The nanobody covers a largely helical surface of a PqqD family protein from Paenibacillus, where a tryptophan lies among polar side chains, and reaches across to both ends of the target chain. Every structure and outcome described here is computed, and none has been measured.

Target sequence: MKIARSEETATTSLSEECIVLDINNGEYFGLEGALMELWLELETGTREFDQILSKWKSEFDQSEAELTDILQNAIQELWAKNLVKVDAS

Starting nanobody: EVQLVESGGGLVQPGGSLTLSCAASGFTSDNYSDAWYRQAPGKKRELVAGIKQNGETFYMDSVKGRFTISRDNAKNSVYLQMNSLRAEDTAVYYCARLELIGASSTRVEWSWGQGTLVTVSS

Folding the sequences together gives this model.
Amino acid sequence: MKIARSEETATTSLSEECIVLDINNGEYFGLEGALMELWLELETGTREFDQILSKWKSEFDQSEAELTDILQNAIQELWAKNLVKVDAS
Amino acid sequence: EVQLVESGGGLVQPGGSLTLSCAASGFTSDNYSDAWYRQAPGKKRELVAGIKQNGETFYMDSVKGRFTISRDNAKNSVYLQMNSLRAEDTAVYYCARLELIGASSTRVEWSWGQGTLVTVSS
């Protein structure tokens, strides 16, 4: 599974959150916690699910099962908000 | 008040097919996405497929090409067509709805069904 930011967004980073603007409709989103972490992983381009999960396993004390659930839910949230594209290849 | 009810699970042979249904009721928002998850015995719940209101879909690699998610808006129902079933597809299948709530869709609410058991065994 490959995840990338949608092309029509603009990001302002703050200390504990990102503010993301959907340029097409003018809607903005405050992303914090796992949503912010996932959003920042995508800054430099498309990422694989397993690459993100492997990095999170090294950075956080949570179990692989817990991090998998958190990452899946974060992807679903950003996808529902039209902030990411998902290409399952 | 809100409710998701799965049906269509059962026992099927490897290589067989099943169609799962998820009936939604009591929801008043039109800003949501739907998904199927599954949980095998002793394993974590895992994402299977998702569908947006605009018809956009995705699939996890383990089911891509074998499973098809679809929606019937008139019946407020979501379906999972499962083909070429394998033993590893044995799980309880859950329907989930993610609602985007509030101004600028800043809050989310998850709703889950009770699950329907799919057993793939010879």

At the outset, the binder's CDR2 gathers around target W79, CDR3 lies along target N73 to K81, and framework residues extend the footprint. Each candidate is made from the reference, the best design so far, and its edits carry forward only if it replaces that reference. Numbering is sequential along each chain, not by an antibody scheme.

L100F enlarges a CDR3 leucine that rests against target A80 and K81. Predicted binding is much weaker, and the nanobody can no longer be placed reliably. A rigid ring may fit poorly at this end of the helix.

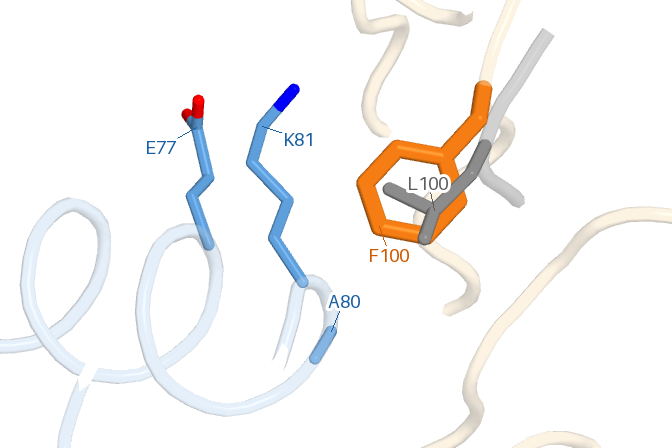
L100F beside target E77, A80 and K81, with the old side chain gray, the new one orange and target residues blue. In every panel, a dashed line is a polar contact in that particular model; only those that persist from model to model count as bonds in the text.

F58G removes the CDR2 ring that lies against target M1, Q76, W79 and V86. The modelled interface deteriorates sharply, leaving no dependable complex. Glycine probably leaves this mostly nonpolar patch uncovered and loosens the binder's backbone.

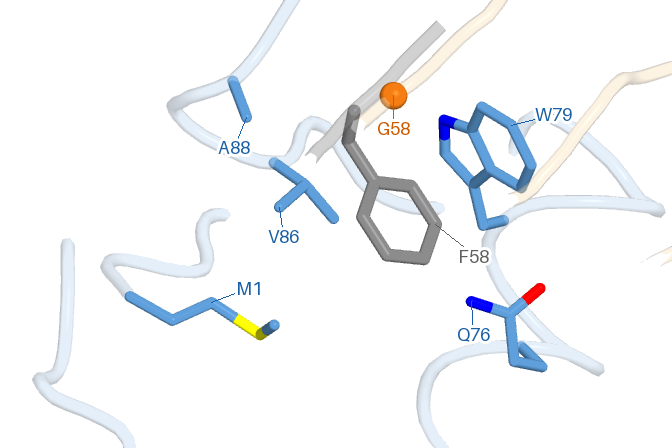
F58G with target M1, Q76, W79 and V86.

G50Q/F58L/Y59F/S104N swaps the same ring for leucine and alters residues that graze target W79, A88 and the E27 to F29 strand. The modelled interaction gets far weaker. With no trustworthy arrangement to inspect, crowding by glutamine at binder position 50 is only one possible cause.

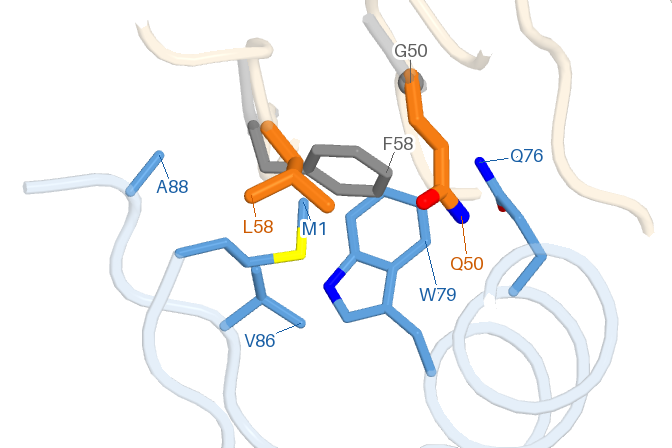
F58L and G50Q, laid onto the reference pose, near target Q76, W79 and V86.

T57P/I101G changes a CDR2 threonine that brushes target W79 and a CDR3 isoleucine with no lasting contact. Predicted binding weakens greatly, and placement becomes uncertain. The old contacts do not explain this, though proline and glycine can both alter backbone shape.

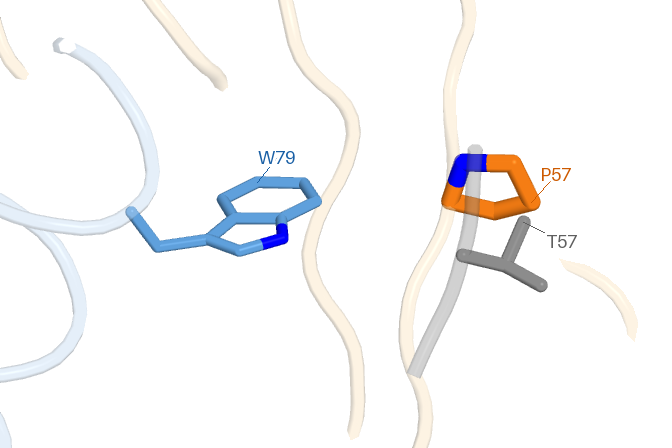
T57P next to target W79.

S33A/Q53L/F58Y/E109F adds a hydroxyl to the ring beside target W79 and V86. Of the other edited residues, only S33 skims the target helix. The modelled interface deteriorates badly, with no clear binding mode. Burying a hydroxyl could be costly, but its effect is not isolated.

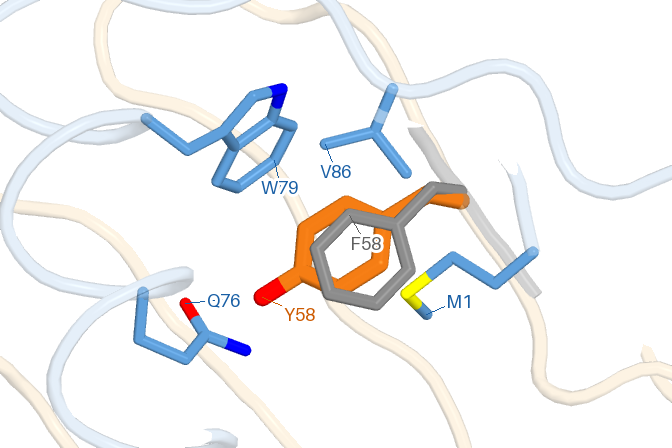
F58Y, overlaid on the reference pose, among target M1, Q76, W79 and V86.

L100R/V108S puts polar side chains where CDR3 leucine meets target A80 and K81 and valine meets target E77. Predicted binding is far weaker, and no reliable complex emerges. Giving up both nonpolar contacts together may leave the loop poorly anchored.

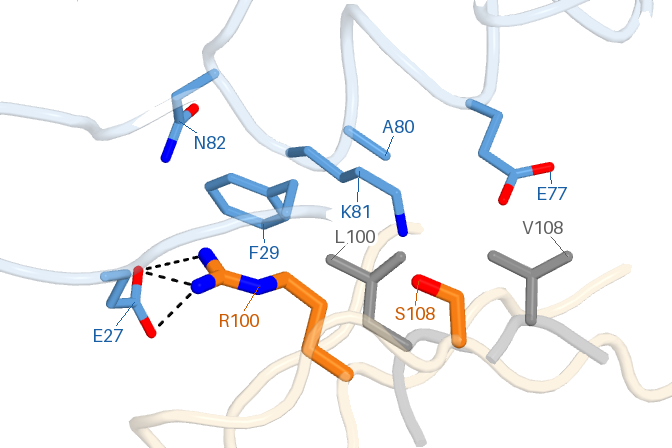
L100R and V108S with target E27, F29, E77, A80 and K81.

W110Y replaces the CDR3 tryptophan lying against target N73 and Q76. The modelled interface improves, and this candidate becomes the reference. The tyrosine rests on target E77 and hydrogen-bonds to it, suggesting that a smaller ring with a hydroxyl suits this acidic spot. Elsewhere, the backbone of binder T106 gains a hydrogen bond to target K81, while binder L98 loses touch with target E77.

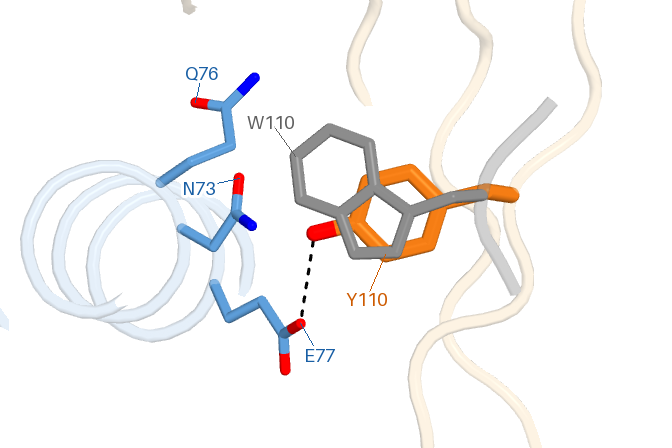
W110Y beside target N73, Q76 and E77.

E56A/L98I/T106N/V108T alters the glutamate hydrogen-bonded to target W79, the leucine on target Q76, the threonine at target F29 and K81, and the valine on target E77. The modelled interaction gets weaker. Binder A56 hardly reaches the tryptophan, I98 keeps its contact, N106 bonds instead to the backbone of target G30, and T108 adds a hydrogen bond to target E77. The new polar contacts apparently do not repay what is lost.

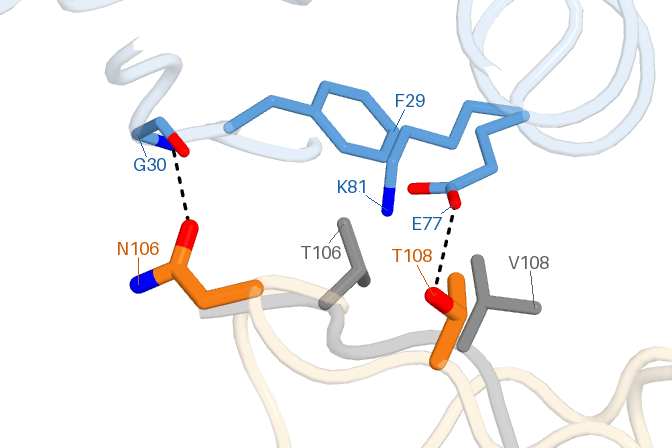
T106N and V108T with target F29, G30, E77 and K81.

K52V/F58M/L98Y/S104I removes a CDR2 lysine that lies along target W79 and hydrogen-bonds to its backbone and to target N82. It also changes the ring on the nonpolar patch, the leucine on target Q76 and a serine near target Y28. Predicted binding is much weaker, without a settled pose. Valine cannot supply the lysine's bonds, which is one plausible contributor.

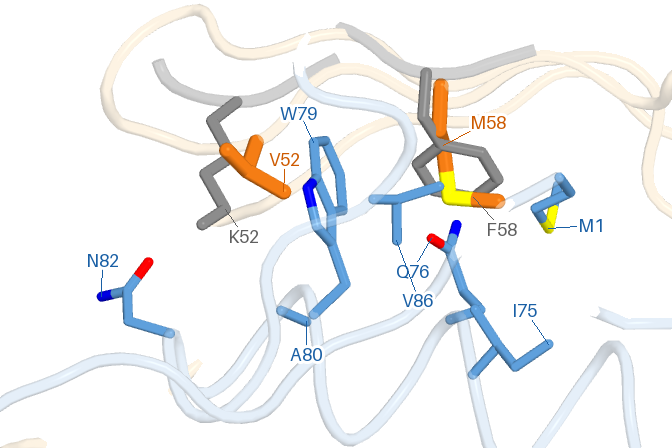
F58M and K52V, laid onto the reference pose, around target Q76, W79, N82 and V86.

F58I/R107W replaces the ring covering target M1, Q76, W79 and V86, and a CDR3 arginine that just reaches target K81. The modelled interface deteriorates markedly. Isoleucine retains only target W79 and V86, and the new tryptophan stays marginal. A side chain branched close to the backbone may cover the patch poorly, although either edit could be responsible.

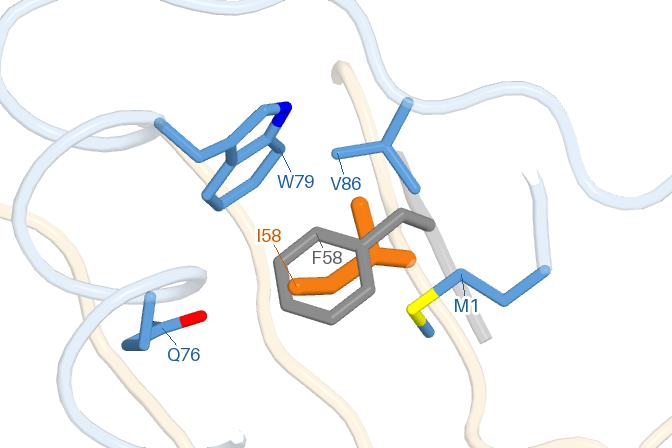
F58I facing target M1, Q76, W79 and V86.

A35G/G50R/I51V/S104D changes residues in light contact with target Q76, W79 or Y28. The modelled interaction gets much weaker, and the binder finds no dependable position. As with glutamine earlier, a long side chain may lack room at binder position 50, but neither substitution is tested alone.

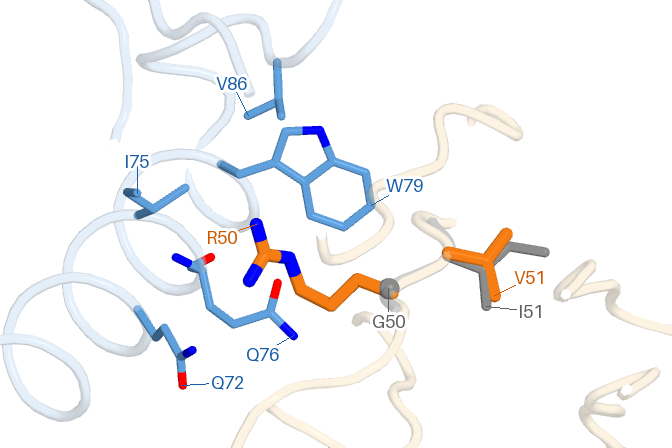
G50R and I51V, overlaid on the reference pose, near target Q72, Q76 and W79.

I51F/T106F introduces rings at a CDR2 isoleucine grazing target W79 and at the threonine touching target F29 and K81. Predicted binding weakens sharply. The complex is too uncertain to interpret, though excess bulk at either site could be the cause.

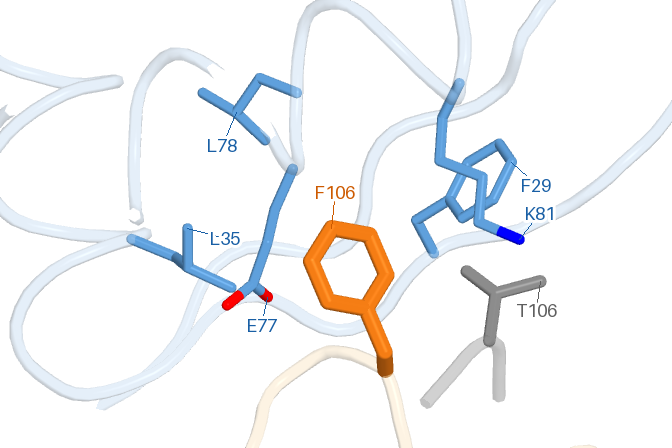
T106F with target F29, L35, E77, L78 and K81.

S29F/T57P/F58L/A103S revisits the threonine near target W79 and the ring on the nonpolar patch, along with two residues that make no regular contact. Predicted binding is stronger, and all four edits pass into the reference. Binder L58 keeps target Q76, W79 and V86 but releases M1, while P57 stays peripheral and the other two remain out of contact. Binder Y37 gains a hydrogen bond to target Q76, and binder T106 meets target G30 while losing its bond to K81. Both CDR2 edits appear in earlier, weaker candidates, so their value seems to depend on the edits accompanying them.

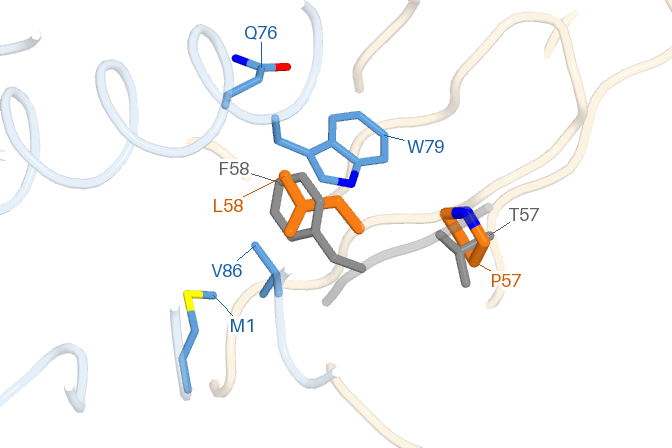
F58L and T57P beside target M1, Q76, W79 and V86.

Y59M/L100R edits a CDR2 tyrosine that skims target M1 and the leucine on target A80 and K81. The modelled interaction gets stronger, making this the reference. Binder M59 remains marginal and R100 has no steady partner. Instead, binder I101 settles on target A80 and bonds through its backbone to target K81, as binder S105 loses such a bond. The loop appears to rearrange. Unlike the earlier L100R candidate, this one keeps binder V108 and carries the intervening edits, either of which might account for the difference.

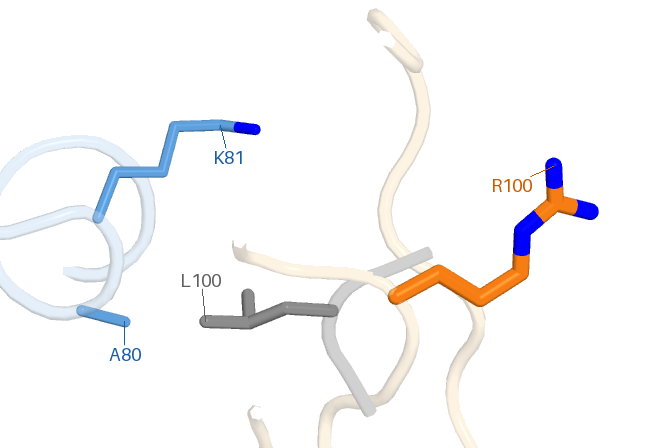
L100R near target A80 and K81.

P57T/L58F restores the starting residues where proline brushes target W79 and leucine covers target Q76, W79 and V86. The modelled interface deteriorates greatly. Phenylalanine regains target M1, and binder L47 trades contact with target Q76 for a backbone bond to Q72. Hydrogen bonds from binder Y37 to target Q76 and from binder E56 to target W79 disappear. The proline and leucine thus matter as a pair, perhaps by letting their neighbours seat better, but their separate shares are unknown.

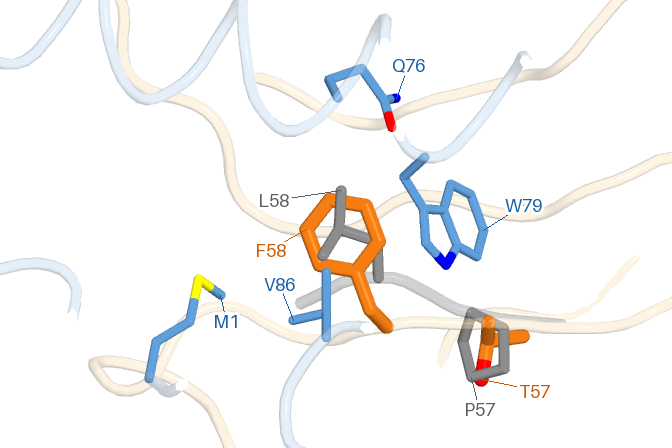
L58F and P57T with target M1, Q76, W79 and V86.

L98V shortens the CDR3 leucine resting on target Q76. Predicted binding is far weaker. Valine scarcely reaches that glutamine, binder I101 loses target A80 and K81, and binder Y110 no longer packs against target E77. New contacts, including a salt bridge from binder R100 to target E27, do not compensate. The leucine's reach probably helps position the whole loop.

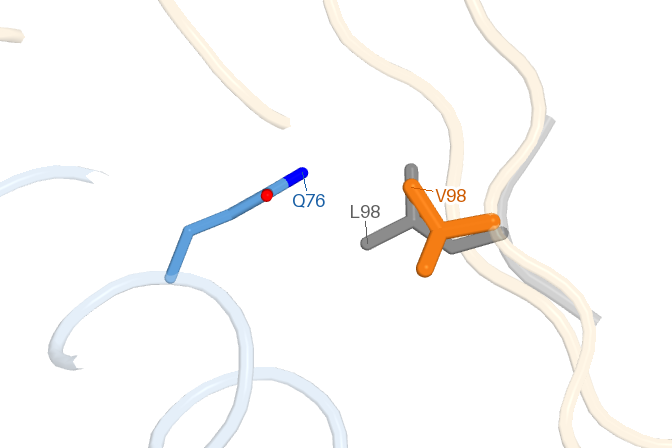
L98V next to target Q76.

I51W enlarges the isoleucine at the fringe of target W79. The modelled interaction gets far weaker, with no credible placement. This position usually faces into a nanobody's fold, so a large ring may distort CDR2 from within.

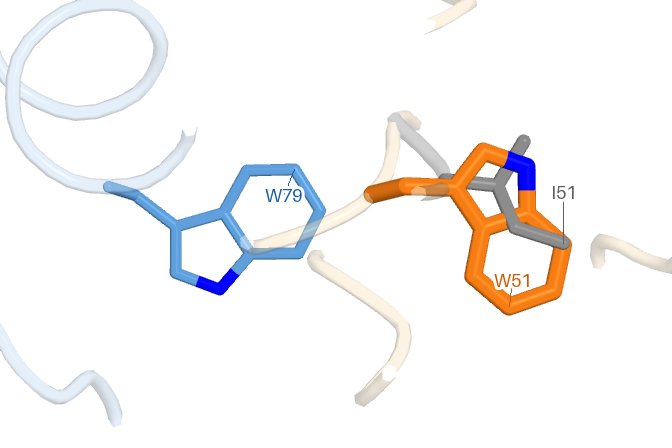
I51W, laid onto the reference pose, near target W79.

I51Y/L58I puts another ring at that site and changes the leucine on target Q76, W79 and V86. The modelled interface deteriorates severely and loses any definite arrangement. This fits the earlier results with rings at binder position 51 and isoleucine at 58, without separating the two.

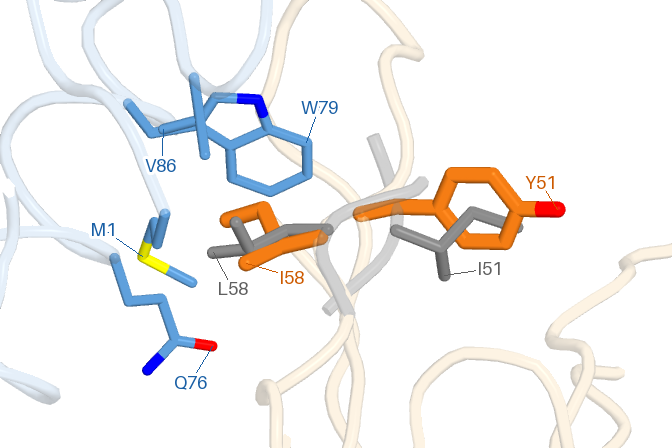
L58I and I51Y, overlaid on the reference pose, with target M1, Q76, W79 and V86.

K52N shortens the lysine that lies on target W79 and bonds to its backbone and to target N82. Predicted binding is much weaker, and the complex becomes uncertain. Asparagine can donate hydrogen bonds, but the site probably needs lysine's length or charge.

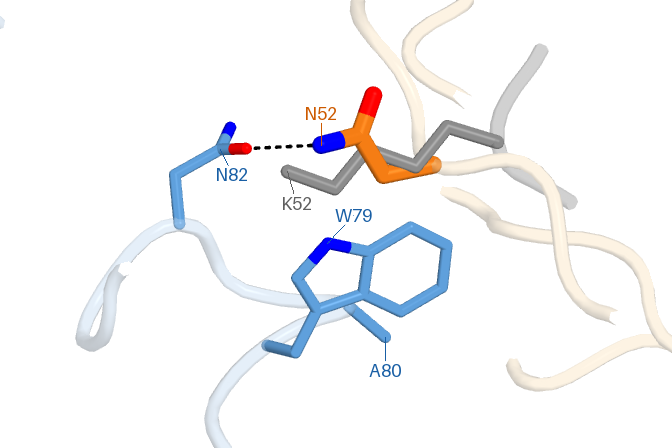
K52N beside target W79, A80 and N82.

The best design overall carries S29F/T57P/F58L/Y59M/L100R/A103S/W110Y. Its interface is modelled with confidence, and its predicted binding is far stronger than that of the starting nanobody.

Final sequence: EVQLVESGGGLVQPGGSLTLSCAASGFTFDNYSDAWYRQAPGKKRELVAGIKQNGEPLMMDSVKGRFTISRDNAKNSVYLQMNSLRAEDTAVYYCARLERIGSSSTRVEYSWGQGTLVTVSS

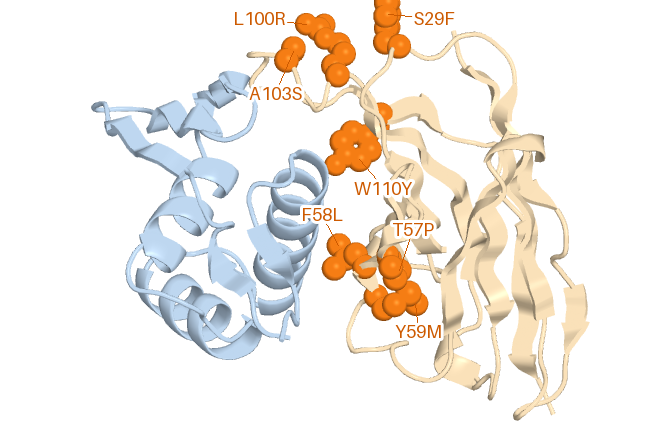
The whole final complex, with the target pale blue, the binder pale orange and side chains that differ from the start shown as orange spheres.

The predictions favor a binder that surrounds target W79 and follows its helix. In CDR2, that means a long hydrogen-bond donor at K52, an acceptor at E56, and L58, paired with P57, covering target Q76, W79 and V86. In CDR3, they favor the reach of L98 on target Q76, V108 and the hydroxyl-bearing Y110 on target E77, and an aliphatic side chain on target A80, here I101. The framework adds hydrogen bonds from Y37 to target N73 and Q76, and salt bridges from K44 and K64 to target E66 and D87, though no edit tests these.

On the binder, the predictions argue against shortening K52 or L98, glycine at 58, phenylalanine at 100 and large rings at 51. Long side chains at 50 and isoleucine at 58 also look unfavorable, although that evidence comes only from combined edits.